User: The target is a Panacea domain-containing protein from Bacillales.

Target sequence: MIMVDNWKGGFYMLSVYTIAKYFLARSVPDSEQAITPLKLQKLVYYAQAWHYTLFNKQLFDEEIEAWVHGPVCPPLYNYYRNYGFEVIKKPRESKEIIKLIGSNKSTKALLEFVWDLYGRHTGKELEDLTHREDPWKKARKNTGDYEHSNNVITLESMKTYYKRSLKGVK

Starting nanobody sequence: EVQLVESGGGLVQPGGSLRLSCAASGGTSSSVYTGWFRQAPGKEREFVAAIRTSGGSTAYADSVKGRFTISADNSKNTAYLQMNSLKPEDTAVYYCAKLSSAFSHDWGQGTLVTVSS

Predicted starting complex, target first:
Amino acid sequence: MIMVDNWKGGFYMLSVYTIAKYFLARSVPDSEQAITPLKLQKLVYYAQAWHYTLFNKQLFDEEIEAWVHGPVCPPLYNYYRNYGFEVIKKPRESKEIIKLIGSNKSTKALLEFVWDLYGRHTGKELEDLTHREDPWKKARKNTGDYEHSNNVITLESMKTYYKRSLKGVK
Amino acid sequence: EVQLVESGGGLVQPGGSLRLSCAASGGTSSSVYTGWFRQAPGKEREFVAAIRTSGGSTAYADSVKGRFTISADNSKNTAYLQMNSLKPEDTAVYYCAKLSSAFSHDWGQGTLVTVSS
Repeated sequence: MIMVDNWKGGFYMLSVYTIAKYFLARSVPDSEQAITPLKLQKLVYYAQAWHYTLFNKQLFDEEIEAWVHGPVCPPLYNYYRNYGFEVIKKPRESKEIIKLIGSNKSTKALLEFVWDLYGRHTGKELEDLTHREDPWKKARKNTGDYEHSNNVITLESMKTYYKRSLKGVK
Repeated sequence: EVQLVESGGGLVQPGGSLRLSCAASGGTSSSVYTGWFRQAPGKEREFVAAIRTSGGSTAYADSVKGRFTISADNSKNTAYLQMNSLKPEDTAVYYCAKLSSAFSHDWGQGTLVTVSS
């Protein structure tokens, strides 16, 4: 996989593949911290959602769609589809990915935050969580529970929902 | 249940400095992060800074980066926000928060910071 750096406004845009490989580098196969393709999708979703919510900037350009089993980044789905339901191996470039992410303190802190909060949950648990949250639910409006959808979960929908947990009220 | 008390707010001139404290007490917290947020009159609450309990990783909003420093003293269950080079647009009520999971966080009552000539 080729890591693409895009210079925009004094900020290098990371690809979703780099973000995904960071989580895989942190994973511990044969444990609750193992990552399947389903879990990987949810982790990158939460990384984008929280990054946009906290910093008003997207972490990566790839869009996220409201599929039956929760938020999915389609290019990332295609990249890892051959794993099926199996645990994904740690990347060969794990050390390089961790070093790259560590060179940007804000990005490192955000990805650590996501890993700390979500990394010990299964893909199914995270799927169930996203099914209860407005961004996925609203993108699924007027779509049957088992009907496929390519509807985009917008960054503004993510921000609107997740910033409410930051208001500290009831 | 963790109780959070902010202190250190006040009136300060532009260019001045303040140090905010967030003291935590009551119960054992499995808090992963301590953060500062602020809310100016008529505006939504916004992220300012956060520090990870283990390892001390920090993050800052762009508007305060280079001017504010978050730190923690785990032996005192206290987090600090050092605010330097203060500007009128930093005027807000500053809230401390501790986050223990995606679903669980505690907030302080807030401390007012006014930056004015």

All structures and binding outcomes here are computed, not measured.

The first step is Tyr33→Lys in the binder's CDR1. The tyrosine lies against target Phe113 and Asp116, hydrogen-bonding to Asp116 and the Phe113 backbone. My claim is that the variant binds better than the start. Do the predictions agree?

Model: They disagree; it is predicted to bind far worse. No reliable bound arrangement emerges. Lysine probably cannot replace the ring's packing and hydrogen bonds. The start remains the running best.

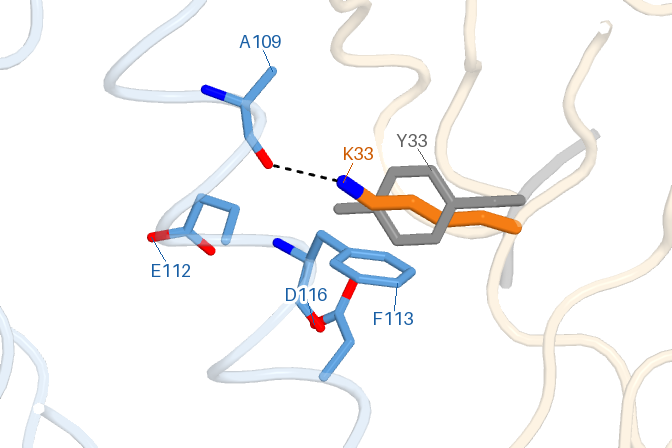
Tyr33→Lys beside target Phe113 and Asp116, with the old side chain gray, the new one orange and target residues blue. The close-ups each come from a single predicted structure, whose polar contacts are dashed; only those that persist from model to model count as bonds in the text.

User: Leu99→Met changes a CDR3 residue that rests on target Phe113 and Leu117. Is it worse than the running best?

Model: No, it is predicted to be equivalent. Methionine keeps only the Phe113 contact, which apparently suffices. Leucine stays.

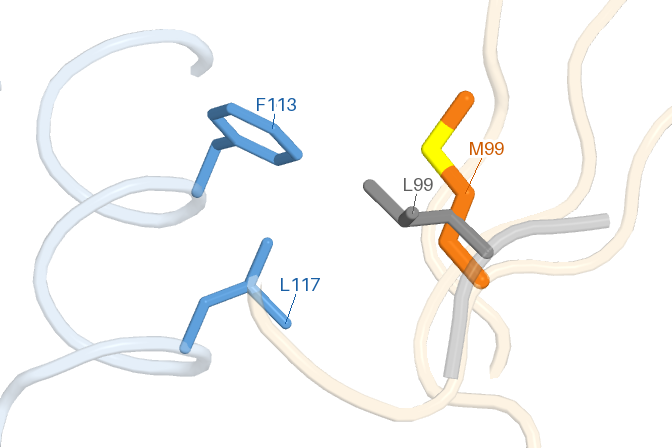
Leu99→Met with target Phe113 and Leu117.

User: Ser101 in CDR3 only grazes target Leu117. True or false: Ser101→Asp would outperform the running best.

Model: False, it is expected to underperform, so serine stays. Aspartate gains a salt bridge to target Arg120, leaving the decline unexplained by contacts. Perhaps drawing the charge out of water costs more than the pairing returns.

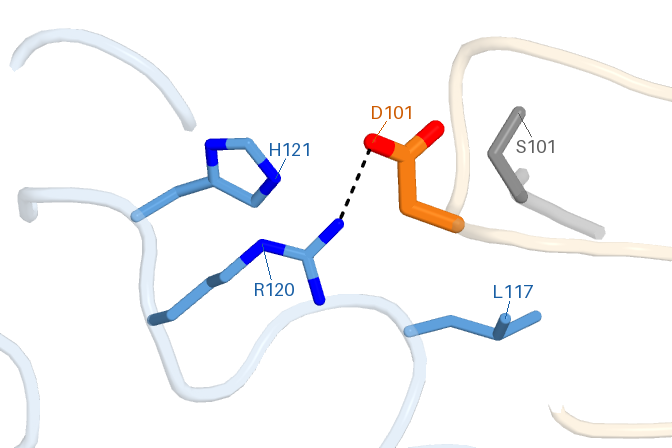
Ser101→Asp near target Leu117, Arg120 and His121.

User: Ser57 in CDR2 hydrogen-bonds to target Glu112. Does Ser57→Lys make a stronger binder or a weaker one?

Model: A far weaker one in the predictions, and it is dropped. The binder has no dependable placement. Lysine could in principle pair with Glu112, but it may be too long or be repelled by nearby target Lys108.

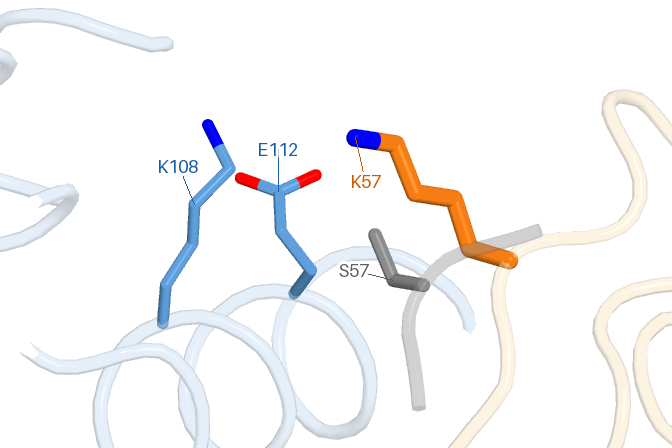
Ser57→Lys beside target Lys108 and Glu112.

User: Leu99→Ile returns to the binder leucine touching target Phe113 and Leu117. Is it predicted to be an improvement?

Model: Yes, an improvement, and it becomes the running best. Like methionine, isoleucine packs only against Phe113, so the contacts don't explain the gain. Branching near the backbone may steady CDR3.

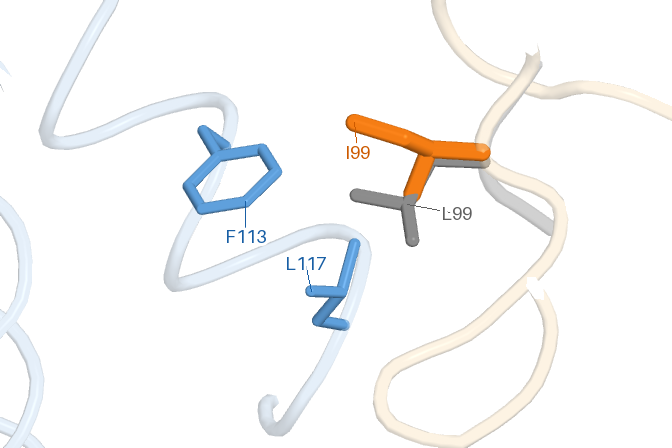
Leu99→Ile with target Phe113 and Leu117.

User: Arg52 in CDR2 forms a salt bridge with target Asp116. I claim Arg52→Asp beats the running best. Agree or disagree?

Model: Disagree; predicted binding is far worse, with no trustworthy complex. The mutation likely turns attraction into repulsion beside the target's acidic Glu112 and Asp116. Arginine stays.

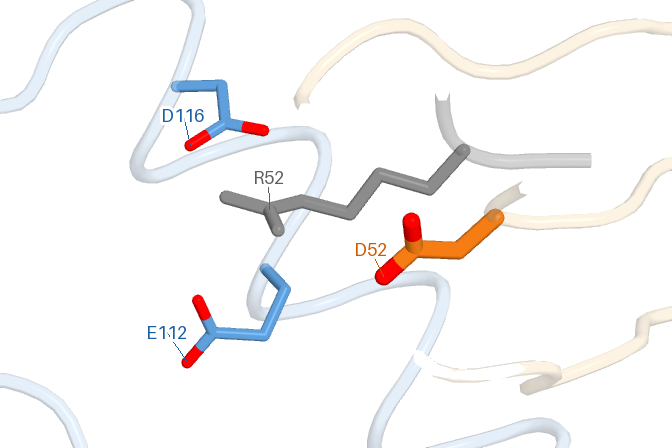
Arg52→Asp near target Glu112 and Asp116.

User: Ser101→Leu enlarges the binder serine that brushes target Leu117. Does it bind worse?

Model: Yes, it is modelled as worse and is set aside. Leucine reaches target Asp116 and binder Phe103 meets target Leu117. However, binder Val32 loses Asp116, and binder Ala102 loses target Leu117 and Tyr118. The bulk seems to displace useful packing.

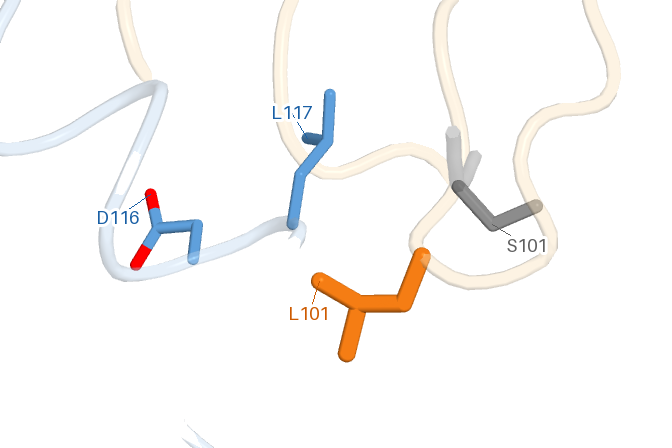
Ser101→Leu beside target Asp116 and Leu117.

User: Ser101→Ile replaces that same lightly touching serine. True or false: it would outperform the running best.

Model: False, it is predicted to underperform. Binder Ala102 again loses target Leu117 and Tyr118, while binder Phe103 moves onto them from target Leu129, and binder His105 settles against target Ser165. With aspartate, leucine and isoleucine all faring worse, the loop probably needs a small residue here. Serine remains.

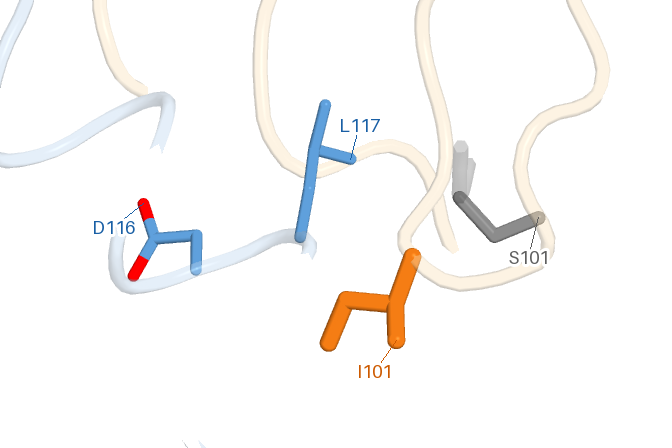
Ser101→Ile beside target Asp116 and Leu117.

User: In the running best, CDR3's His105 scarcely reaches target Ser165. Which describes His105→Phe, stronger or weaker?

Model: Stronger, by prediction, so it joins Ile99 in the running best. Phenylalanine lies against target Ser165 and Leu166, suggesting that a larger, less polar ring fits this patch more closely.

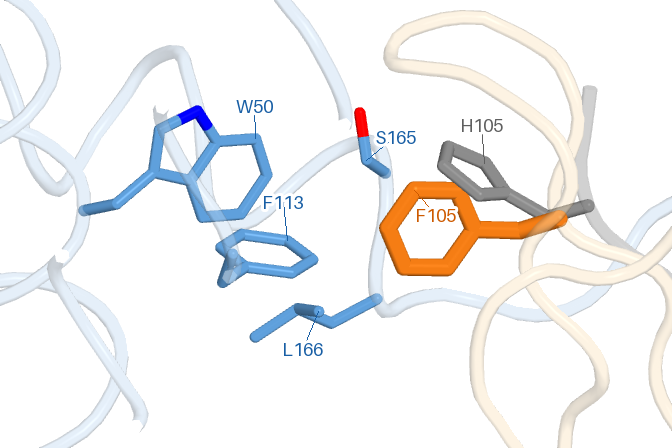
His105→Phe among target Trp50, Phe113, Ser165 and Leu166.

User: Ala102 in CDR3 now rests on target Tyr118. Is Ala102→Ile a predicted improvement?

Model: No, roughly equal, so alanine stays. Isoleucine touches both Leu117 and Tyr118 on the target. There seems to be room for more hydrocarbon but little reward for it.

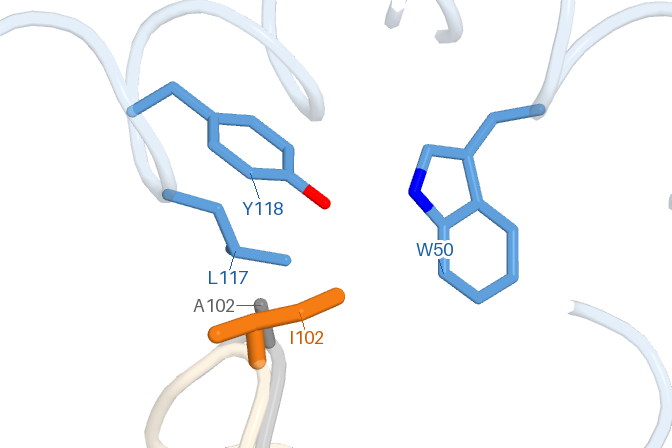
Ala102→Ile near target Trp50, Leu117 and Tyr118.

User: Ala59 in CDR2 lightly touches target Ala109. The claim for this step is that Ala59→Gly binds better. Agree or disagree?

Model: Disagree; it is computed to bind worse and is not kept. Glycine only skims target Ser106 and Ala109. Binder Tyr60 gains a backbone hydrogen bond with Ser106, but binder Phe37 loses target Leu54. Removing the methyl group may loosen the strand and shift the neighboring framework.

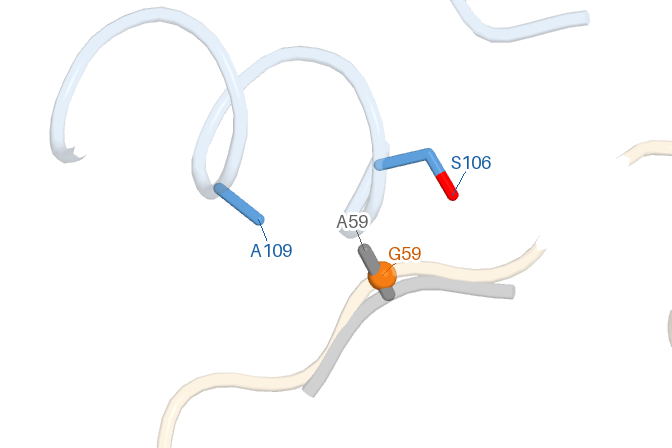
Ala59→Gly with target Ser106 and Ala109.

User: Tyr33→Trp replaces the CDR1 ring that packs against and hydrogen-bonds to target Phe113 and Asp116. Is it worse than the running best?

Model: No, it is predicted to be better, and it is carried forward with Ile99 and Phe105. Tryptophan spreads across target Ala109, Glu112 and Phe113 and still hydrogen-bonds to Asp116. Binder Arg52 gains packing against Glu112, and binder Ala59 against target Ser106, though binder Lys65 loses its hydrogen bond to that serine. The broader ring probably helps by covering more helix while retaining a hydrogen-bond donor.

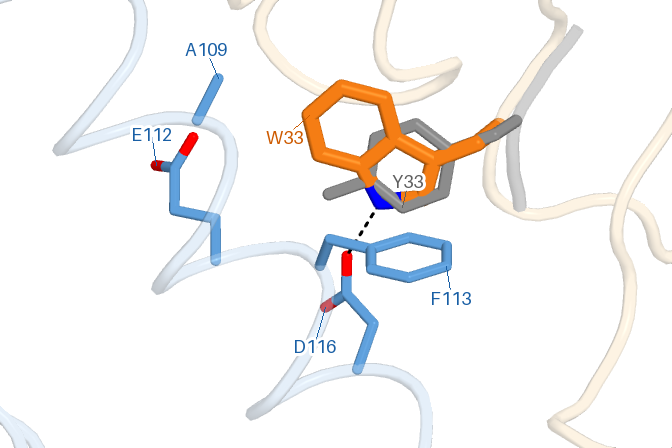
Tyr33→Trp with target Ala109, Glu112, Phe113 and Asp116.

User: Binder Phe105 currently leans on target Ser165. True or false: Phe105→Gln would outperform the running best.

Model: False, the two are expected to tie, and phenylalanine stays. Glutamine only grazes target Ser165, Leu166 and Gly168. Binder Ala59 trades target Ser106 for Phe55, and binder Val32 loses target Asp116. Despite its earlier gain over histidine, the ring appears dispensable in this design, and the contacts don't show why.

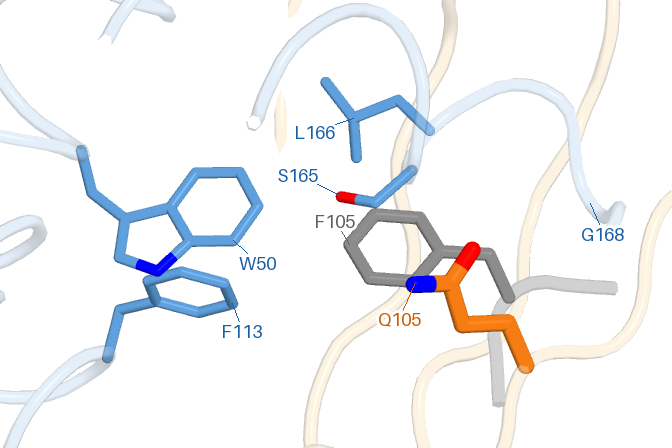
Phe105→Gln near target Ser165, Leu166 and Gly168.

User: Binder Arg52 now lies along target Glu112 and pairs with Asp116. Is Arg52→Lys stronger or weaker?

Model: Neither; its modelled binding is equivalent, so arginine stays. Lysine keeps the salt bridge without the Glu112 packing. Binder Ala102 exchanges its contact with target Leu117 for a backbone hydrogen bond with Ser165, and binder Phe105 reaches target Leu166. Positive charge seems to be what matters at position 52.

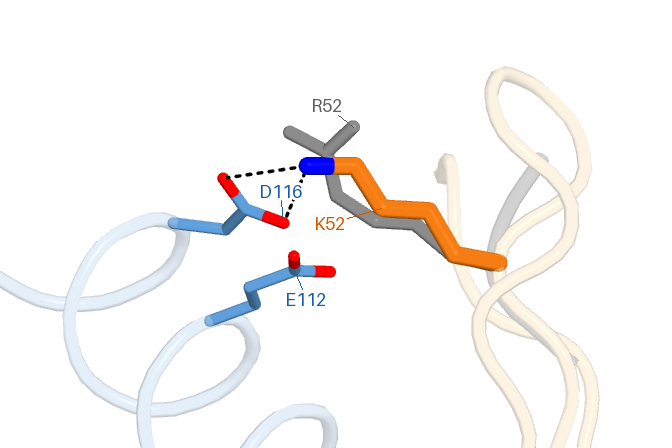
Arg52→Lys beside target Glu112 and Asp116.

User: Phe103 in CDR3 sits against target Leu129. Is Phe103→Leu predicted to improve on the running best?

Model: No, it is about level and is not adopted. Leucine leaves Leu129 and just brushes target Ser165. Binder Phe105 gains target Leu166, while binder Arg52 loses target Glu112. The Leu129 contact may be minor, or its loss may be offset.

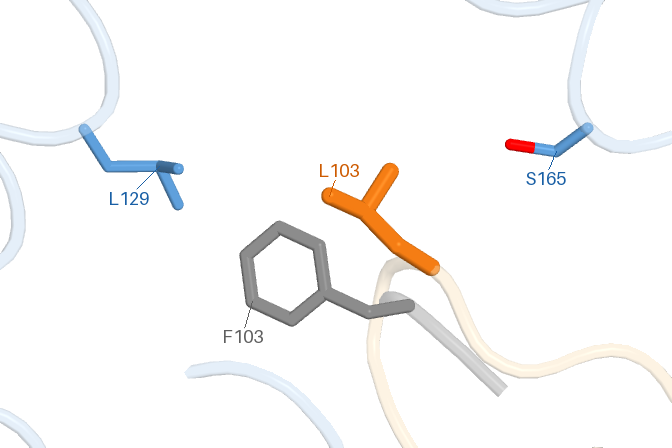
Phe103→Leu with target Leu129 and Ser165.

User: Arg52→Tyr replaces the binder arginine that touches target Glu112 and bridges to Asp116. I claim it binds better. Agree or disagree?

Model: Disagree; it is predicted to bind far worse. Tyrosine packs against and hydrogen-bonds to Glu112, but the salt bridge is gone. Binder Val32 and Trp33 lose their contacts with Asp116, and Trp33 also loses Glu112. Binder Arg45 and Ala59 gain packing against target Leu166 and Phe55 respectively, while binder Lys65 approaches the like-charged target Lys57. The positive charge at 52 probably anchors its neighbors too, and arginine stays.

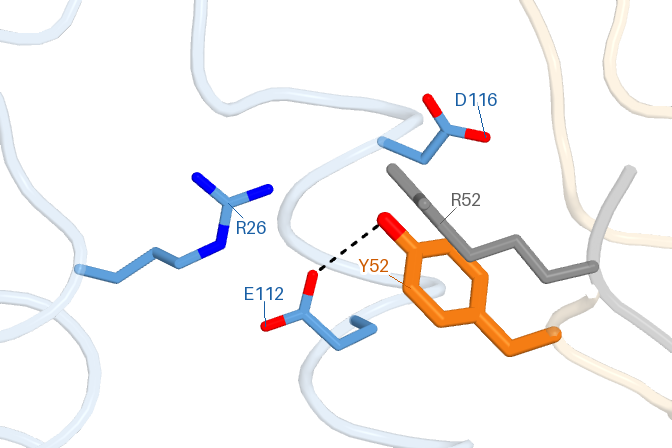
Arg52→Tyr near target Arg26, Glu112 and Asp116.

User: Binder Trp33 covers target Ala109, Glu112 and Phe113 and hydrogen-bonds to Asp116. Is Trp33→Asp worse than the running best?

Model: Yes, far worse by prediction, so tryptophan stays. The binder docks differently, with Asp33 hydrogen-bonding to target Tyr12. Losing the ring and bringing negative charge to an acidic patch likely disrupts the original fit.

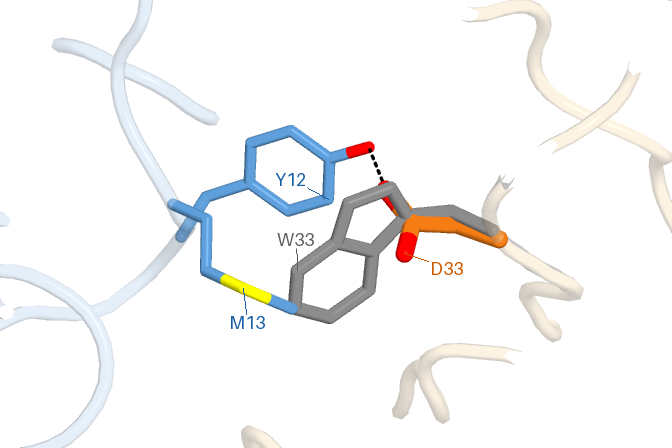
Trp33→Asp near target Tyr12 and Met13, with the old binder laid onto the new pose.

User: Which design is best overall, and what does this target want from a binder?

Model: The best combines Tyr33→Trp, Leu99→Ile and His105→Phe. It is predicted to bind far better than the start, and its interface is modelled with confidence.

Final sequence: EVQLVESGGGLVQPGGSLRLSCAASGGTSSSVWTGWFRQAPGKEREFVAAIRTSGGSTAYADSVKGRFTISADNSKNTAYLQMNSLKPEDTAVYYCAKISSAFSFDWGQGTLVTVSS

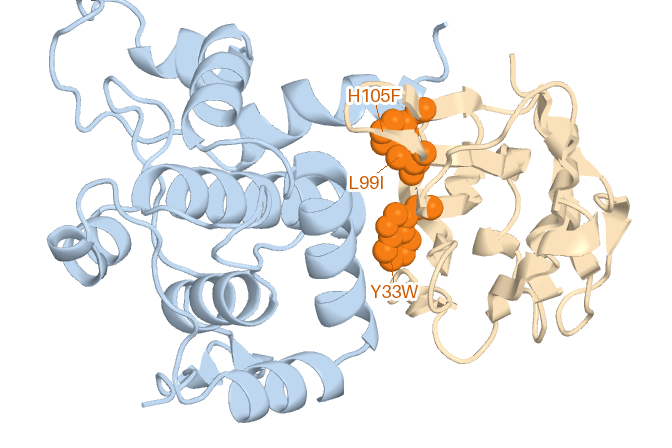
The whole final complex, with the target pale blue, the binder pale orange and side chains that differ from the start as orange spheres.

Above all, the predictions favor a close match to the target helix bearing Glu112, Phe113 and Asp116. On the binder, that means a broad aromatic hydrogen-bond donor at 33, preferably tryptophan, and a positive arginine or lysine at 52. They also favor serine over lysine at 57, and isoleucine at 99 against target Phe113.

Small residues are preferred at binder positions 59 and 101, namely alanine and serine. Other parts of CDR3 look more tolerant: 102 accepts alanine or isoleucine, 103 phenylalanine or leucine, and 105 phenylalanine or glutamine. The binder's framework also packs Phe37, Phe47 and Trp107 against the target's Leu54, Phe55 and Leu166 patch, though no step tests those positions.

The predictions argue against a charged residue at 33, loss of positive charge at 52, lysine at 57, glycine at 59 and larger side chains at 101, even when such a mutation adds a new contact.